# Fitting a minibinder to an SCP2 domain

The binder covered a patch on an SCP2 domain-containing protein from leotiomyceta, where two helical stretches presented hydrophobic side chains beside a short strand and loop. All structures and outcomes here were computed, not measured: each effect came from comparing predicted interfaces.

Target sequence: MSLRVVARDAQDDFMPPSSDAEAFASSEAFEAIDAALSSSESERKAAVDQGKAVFAFKLKNDQGQEEAWHIDLKETGKVGRGEAPTGKKADVTLSLSDENFGKLVTGKTKAQSLFMSGKLKIKGNIMKATKMEPILAKAKAQAKL

Starting binder, 63 residues: SPYEAEVAYRAALVDHAEPEHAVGAIREAIEVIENVPPESRRERRRFQRVLRRLRRKLRRLLQ

Predicted complex (target, then binder):
């Protein structure tokens, strides 16, 4: 039978609450990464050549809500919501709390520390996980985080 | 030391690698670990033990 998702059928009058952005501080970081990648075609292409993967981030906030973002550094050099671009799949998926993602982006912790303590879970092409931190550093530089 | 932490991290990444990525992960870990300078005799022995384990695992996967 149909795998239809029906929970969202009546929302023409419903504005998405800005609280989704407030519930996940990391949204600002992903937007900053996208802005940095959009700054020039050469910057976008360099990032794609360096990353060579689709990176997914699965974040959990203090309220137990989950949100996912992806960074396509395989083809497009673009950031988007969800675990993968439409019609594609992530090469590596990183799962951690929203709080710890913020600490990672601002340099208050390292992926190594989070991984060794079990606060970062990595699935897929684990070799690509070591390429993540230079990508996140673009958010810090761009957003002055 | 920061080199000991890096060696441990690379070894742990190998231990969590999915089968289709295991050979590549091991080769990368070996390359990184071979190029870190141990800061003591104890660290050198520890890094060599990790390298032997990784090389043995690689050989088993390539047989």
């Amino acid at each position: 039978m149909s795998l239809r998702v029906v929970a969202r059928d009546a929302q023409d009058d419903f504005m998405p609450p800005s609280s989704d952005a407030e519930a996940f501080a990391s949204s600002e970081a992903f937007e900053a990464i996208d802005a940095a990648l959009s700054s020039s075609e050469s910057e976008r292409k360099a990032a794609v050549d360096q990353g060579k993967a689709v990176f997914a981030f699965k974040l959990k906030n203090d309220q137990g809500q989950e949100e996912a973002w992806h960074i396509d550094l395989k083809e497009t050099g673009k950031v988007g919501r969800g675990e993968a671009p439409t019609g594609k799949k992530a090469d590596v998926t990183l799962s951690l709390s929203d709080e710890n993602f913020g600490k990672l982006v601002t340099g208050k912790t390292k992926a190594q520390s989070l991984f060794m303590s079990g606060k970062l879970k990595i699935k897929g092409n684990i070799m690509k996980a070591t390429k993540m931190e230079p990508i996140l550093a673009k958010a810090k530089a761009q957003a002055k985080l | 030391s920061p080199y000991e932490a890096e060696v441990a991290y690379r070894a742990a990444l190998v231990d969590h690698a999915e089968p289709e990525h295991a050979v590549g992960a091991i080769r990368e870990a070996i390359e990184v670990i071979e190029n870190v300078p141990p800061e003591s005799r104890r660290e050198r022995r520890r890094f060599q033990r990790v390298l032997r384990r990784l090389r043995r695992k690689l050989r088993r996967l390539l047989q």

On the binder's first helix, Tyr9, Ala12, Leu13 and His16 gathered around target Phe115, while Arg10 lay against target Thr130. Binder Glu18, in a loop, hydrogen-bonded to the backbone of target Gly124. From the second helix, His21 met target Asn125 and Ala25 met target Met127. Each variant was made from the best design so far, called the parent.

## The rim and the target's loop

With E6I+E28Q, predicted affinity for the target fell sharply. Binder Glu6, on the first helix, had grazed target Gln112, and Glu28, on the second, had grazed target Met127 and Thr130. The variant lacked both negative charges and could not be placed reliably, but neither change could be blamed alone.

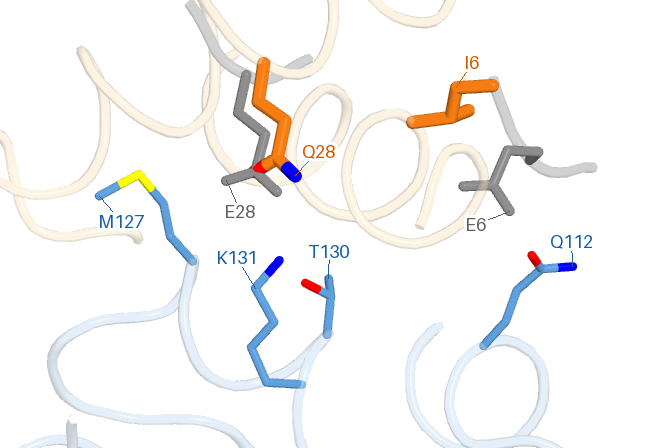
E6I+E28Q overlaid on the parent's pose, with old side chains gray, new ones orange, and target Gln112, Met127, Thr130 and Lys131 blue. Each close-up shows one of several predicted models, with close polar atoms joined by dashes; a bond that most other predictions lack is treated as absent in the text.

Modelled affinity after H21Q was reduced. Binder His21 had rested on Asn125 in the target's loop, and glutamine left the binding pose uncertain. A flat ring may suit that loop better than a flexible amide.

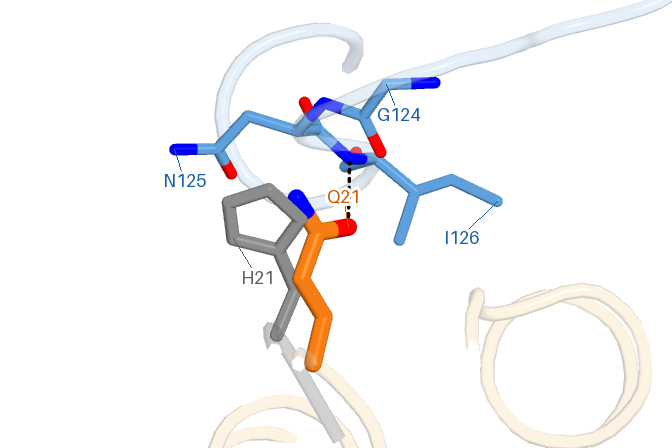
H21Q beside target Gly124, Asn125 and Ile126.

## Around target Phe115

Following H16A, the binder was predicted to bind more strongly. Alanine lay against target Phe115 as histidine had, so the gain may have come from a smaller, nonpolar group that also favors a helix. This variant became the parent.

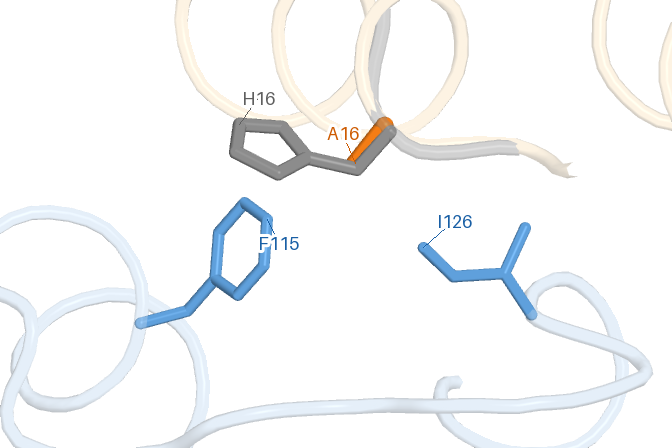
H16A with target Phe115 and Ile126.

A12I greatly underperformed the parent in the predictions. Binder Ala12 had sat against target Met116, whereas the variant found no dependable placement. Isoleucine branches at its beta carbon, next to the backbone, which may be awkward at this helical position.

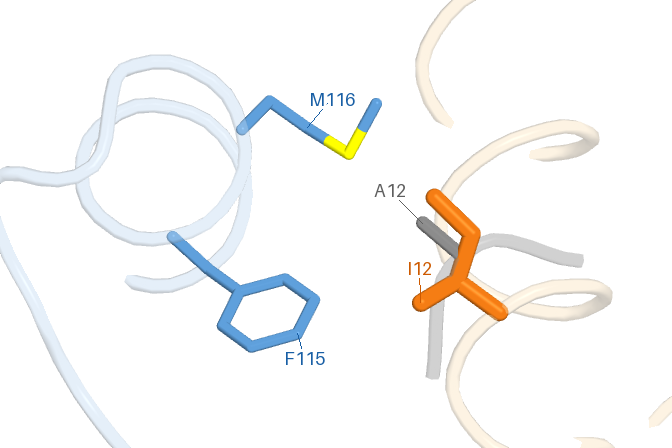
A12I near target Phe115 and Met116.

## Along target Ile126, Met127 and Thr130

The binder with R10Y was a stronger predicted hit than the parent. Arg10 had by then only brushed target Thr130, while tyrosine lay against both Thr130 and Met127. Binder Leu13 also gained contact with target Met127, and binder His21 with target Gly124. The aromatic ring probably offered methionine a better surface than charged arginine did. R10Y was carried forward alongside H16A.

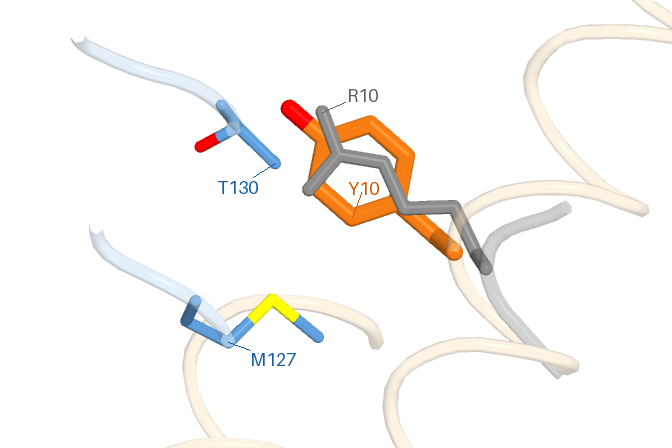
R10Y with target Met127 and Thr130.

With A29N, computed affinity dropped steeply. Ala29, on the binder's second helix, had just reached target Met127, and asparagine left the complex ill defined. A larger side chain may not fit there.

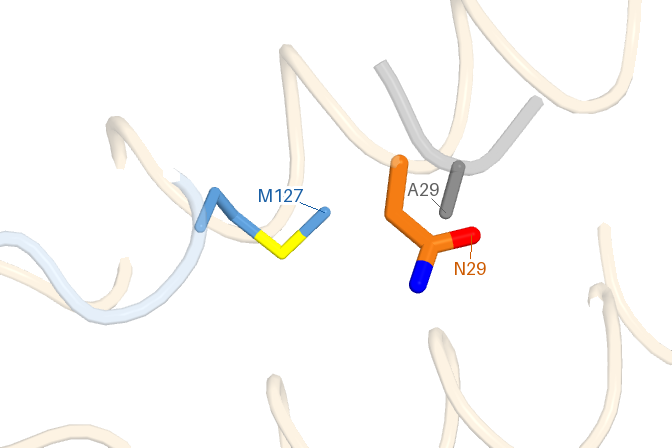
A29N beside target Met127.

Expected affinity after L13K was greatly reduced. Binder Leu13 had nestled among target Phe115, Ile126 and Met127, and no convincing pose emerged with lysine. Burying a charge among these hydrophobic groups would probably be costly.

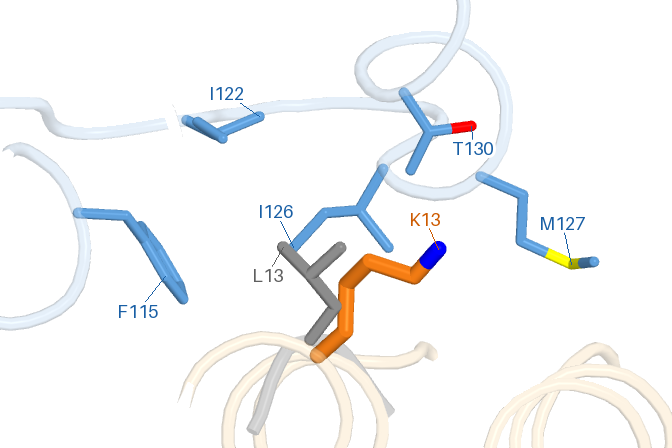
L13K among target Phe115, Ile122, Ile126, Met127 and Thr130.

## The binder's first helix and its flanks

Following A12N, the binder was modelled as binding more weakly. Asparagine kept alanine's contact with target Met116, but its amide may be a poorer match for methionine, and it is less comfortable in a helix.

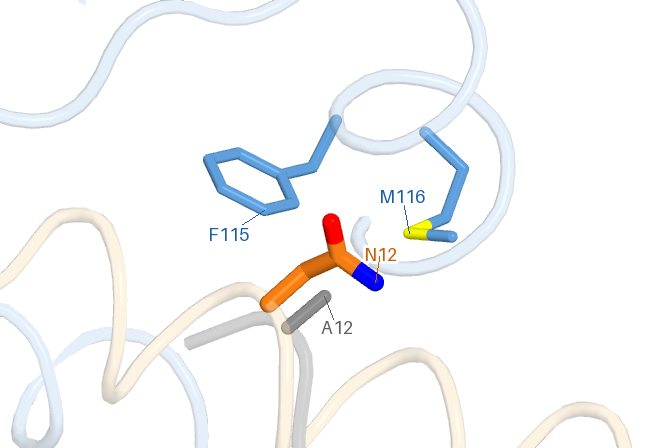
A12N near target Phe115 and Met116.

V14M fell far short of the parent in predicted binding. Binder Val14 had only skimmed target Met127, and methionine made fuller contact, but binder Leu13 lost its own hold on Met127. The new contact may have displaced a more valuable one.

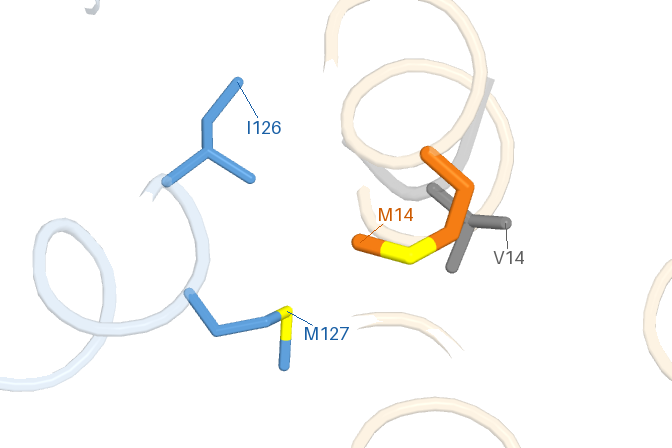
V14M with target Ile126 and Met127.

The binder with L13W was a much weaker computed hit. Leucine's fit against target Phe115, Ile126 and Met127 gave way to an uncertain pose. Tryptophan is hydrophobic but bulky, so this result and the lysine one suggested that both shape and polarity mattered.

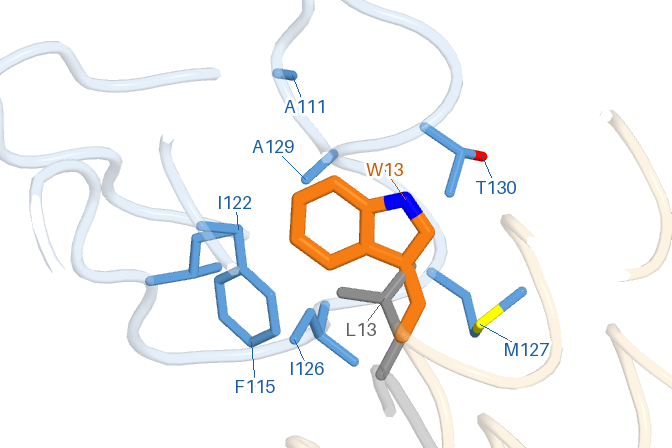
L13W amid target residues including Phe115, Ile126 and Met127.

With E6A, predicted affinity fell a long way. Glutamate and alanine alike made only glancing contact with target Gln112, so the contacts did not explain the loss. Replacing binder Glu6 could nevertheless have accounted for the earlier E6I+E28Q result.

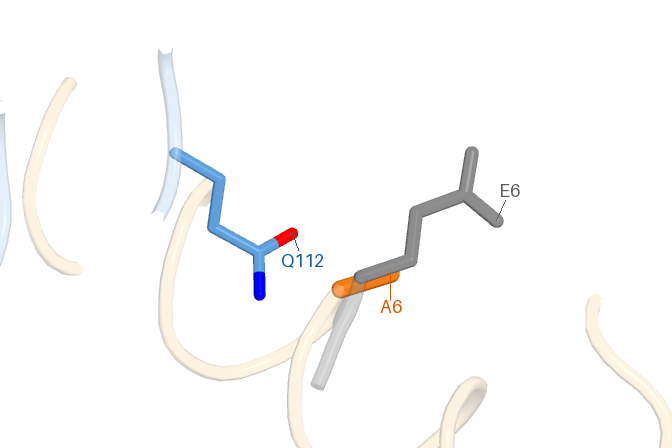
E6A beside target Gln112.

## Facing target Gln112 and Met116

Modelled affinity after A12M+A29I was sharply reduced. Binder Ala12 had leaned on target Met116 and binder Ala29 had lightly touched target Met127. With both enlarged, the binder had no reliable placement, and this variant alone could not separate their effects.

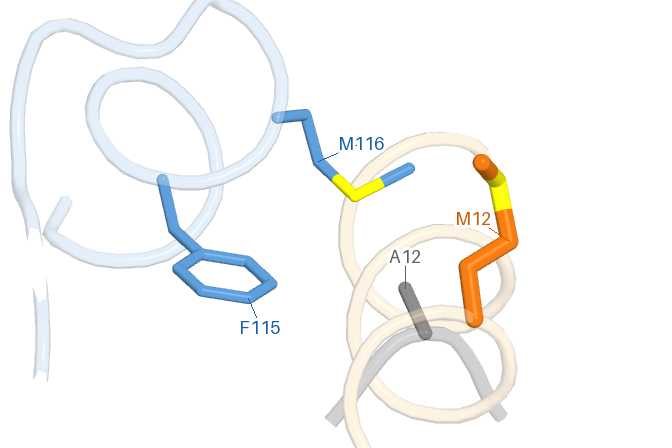
A12M from the double variant, overlaid on the parent's pose near target Phe115 and Met116.

Following A12M alone, the binder was expected to bind more weakly than the parent. Methionine preserved the contact with target Met116, which left the loss unexplained. The double variant had fared worse, suggesting that A29I added harm and that position 29 preferred a small residue.

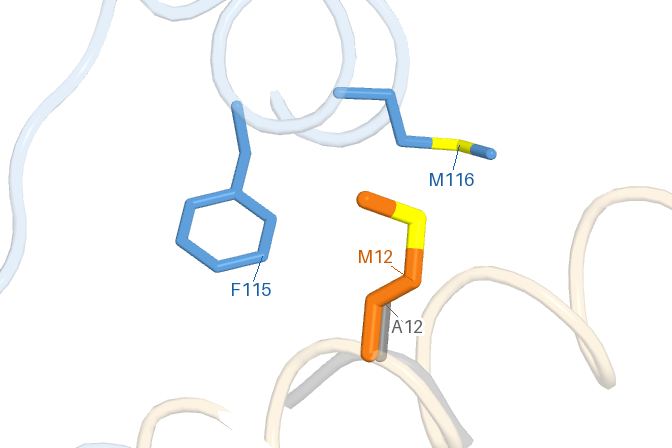
A12M with target Phe115 and Met116.

Y9I underperformed the parent by a wide computed margin. Binder Tyr9 had covered target Gln112 and Phe115, whereas isoleucine met Gln112 and Met116. Binder Ala16 regained a contact with Phe115 that had faded in the parent, but binder Glu28 lost a salt bridge to target Lys131. Isoleucine apparently could not replace the packing of one aromatic ring on another.

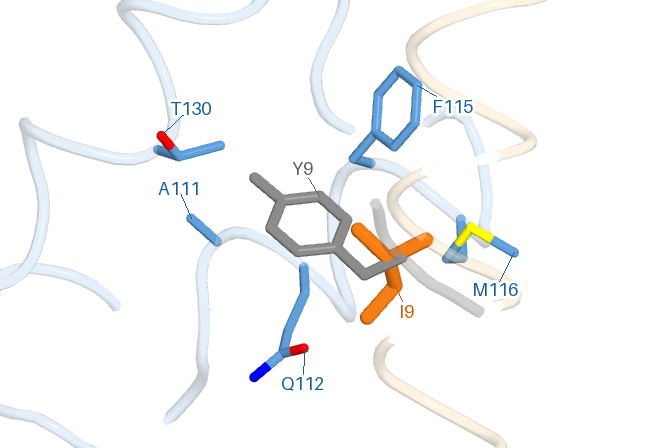
Y9I with target residues including Gln112, Phe115 and Met116.

The binder with Y9G was a far weaker predicted hit. Glycine scarcely reached target Gln112 and Met116. Binder Ala8 took over from Ala12 against Met116, binder Tyr10 and Leu13 picked up Gln112, and binder His21 lost target Gly124. The binder seemed to shift around the missing ring without making up for it.

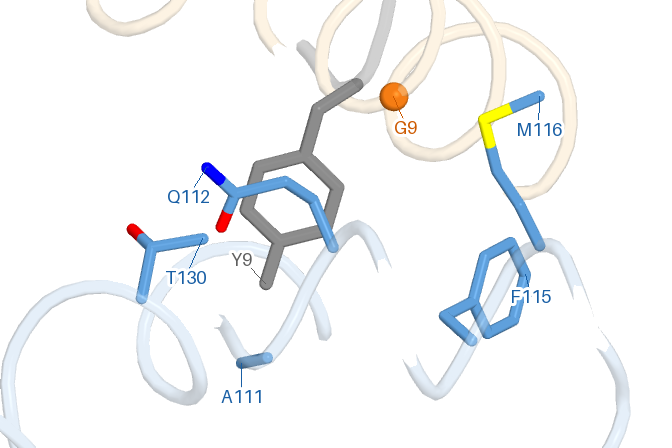
Y9G with target residues including Gln112, Phe115 and Met116.

With A12R, modelled affinity stayed about where it was, and the parent was retained. Arginine kept target Met116 and added Phe115. Size alone was therefore no obstacle here, perhaps because arginine's slender stem could lie along the target with its charge in water.

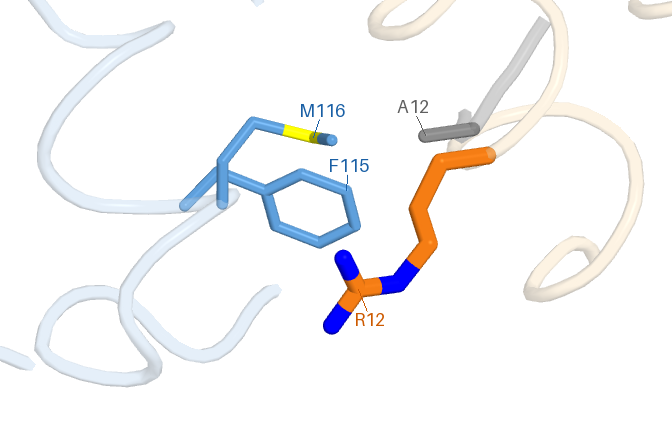
A12R beside target Phe115 and Met116.

Computed affinity after A12V was much reduced. Valine also added target Phe115 to the Met116 contact, and binder Glu28 gained a hydrogen bond to target Thr130, while binder His21 lost target Gly124. Valine and isoleucine were the most damaging single changes at this position, pointing to beta branching as the likely trouble.

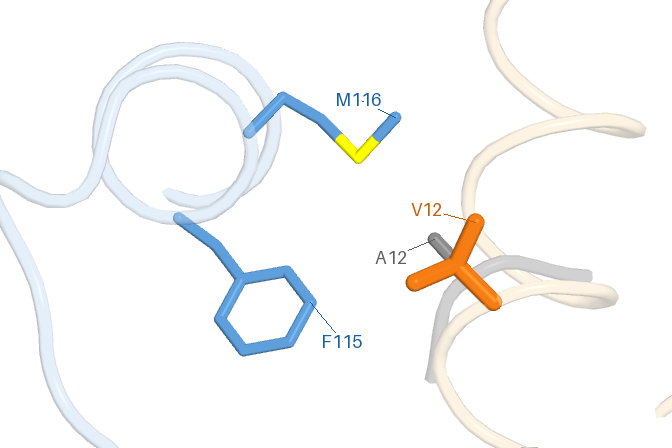
A12V beside target Phe115 and Met116.

Following Y3N+A5G, the binder was predicted to bind more strongly, and both changes were kept. Position 3, early in the first helix, had no lasting target contact before or after. Binder Ala5 had grazed target Gln112, whereas Gly5 hydrogen-bonded to it through the backbone. Losing the methyl group may have allowed a closer approach, but neither change was tested alone.

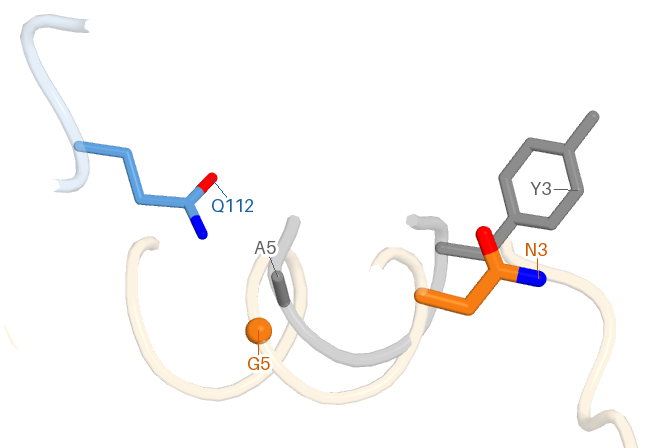
Y3N+A5G with target Gln112.

## The whole interface

The best design carried Y3N+A5G+R10Y+H16A. Its predicted binding was far better than the starting binder's, and its interface was modelled with confidence.

Final sequence: SPNEGEVAYYAALVDAAEPEHAVGAIREAIEVIENVPPESRRERRRFQRVLRRLRRKLRRLLQ

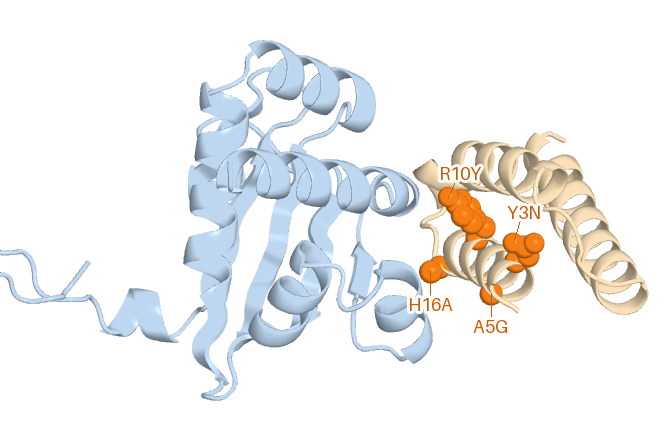
The final complex, with the target pale blue, the binder pale orange, and side chains that differ from the start as orange spheres.

For this target, the predictions favored a hydrophobic center on the binder's first helix: aromatic Tyr9 against target Gln112, Phe115 and Met116, aromatic Tyr10 against Met127 and Thr130, and medium-sized Leu13 among Phe115, Ile126 and Met127. On the second helix, His21 lay along the target's loop, Ala25 and Glu28 met target Met127, and Glu28 paired with target Lys131. Alanine was favored at binder positions 12, 16 and 29, with arginine tolerated at 12. Gly5, with its backbone hydrogen bond, was favored in company with Asn3.

The predictions argued against charge or great bulk at binder position 13, removing the ring at 9 or 21, beta branching at 12, and larger residues at 29. They also favored keeping Glu6 and Val14, whose faint contacts gave little warning of the cost of changing them.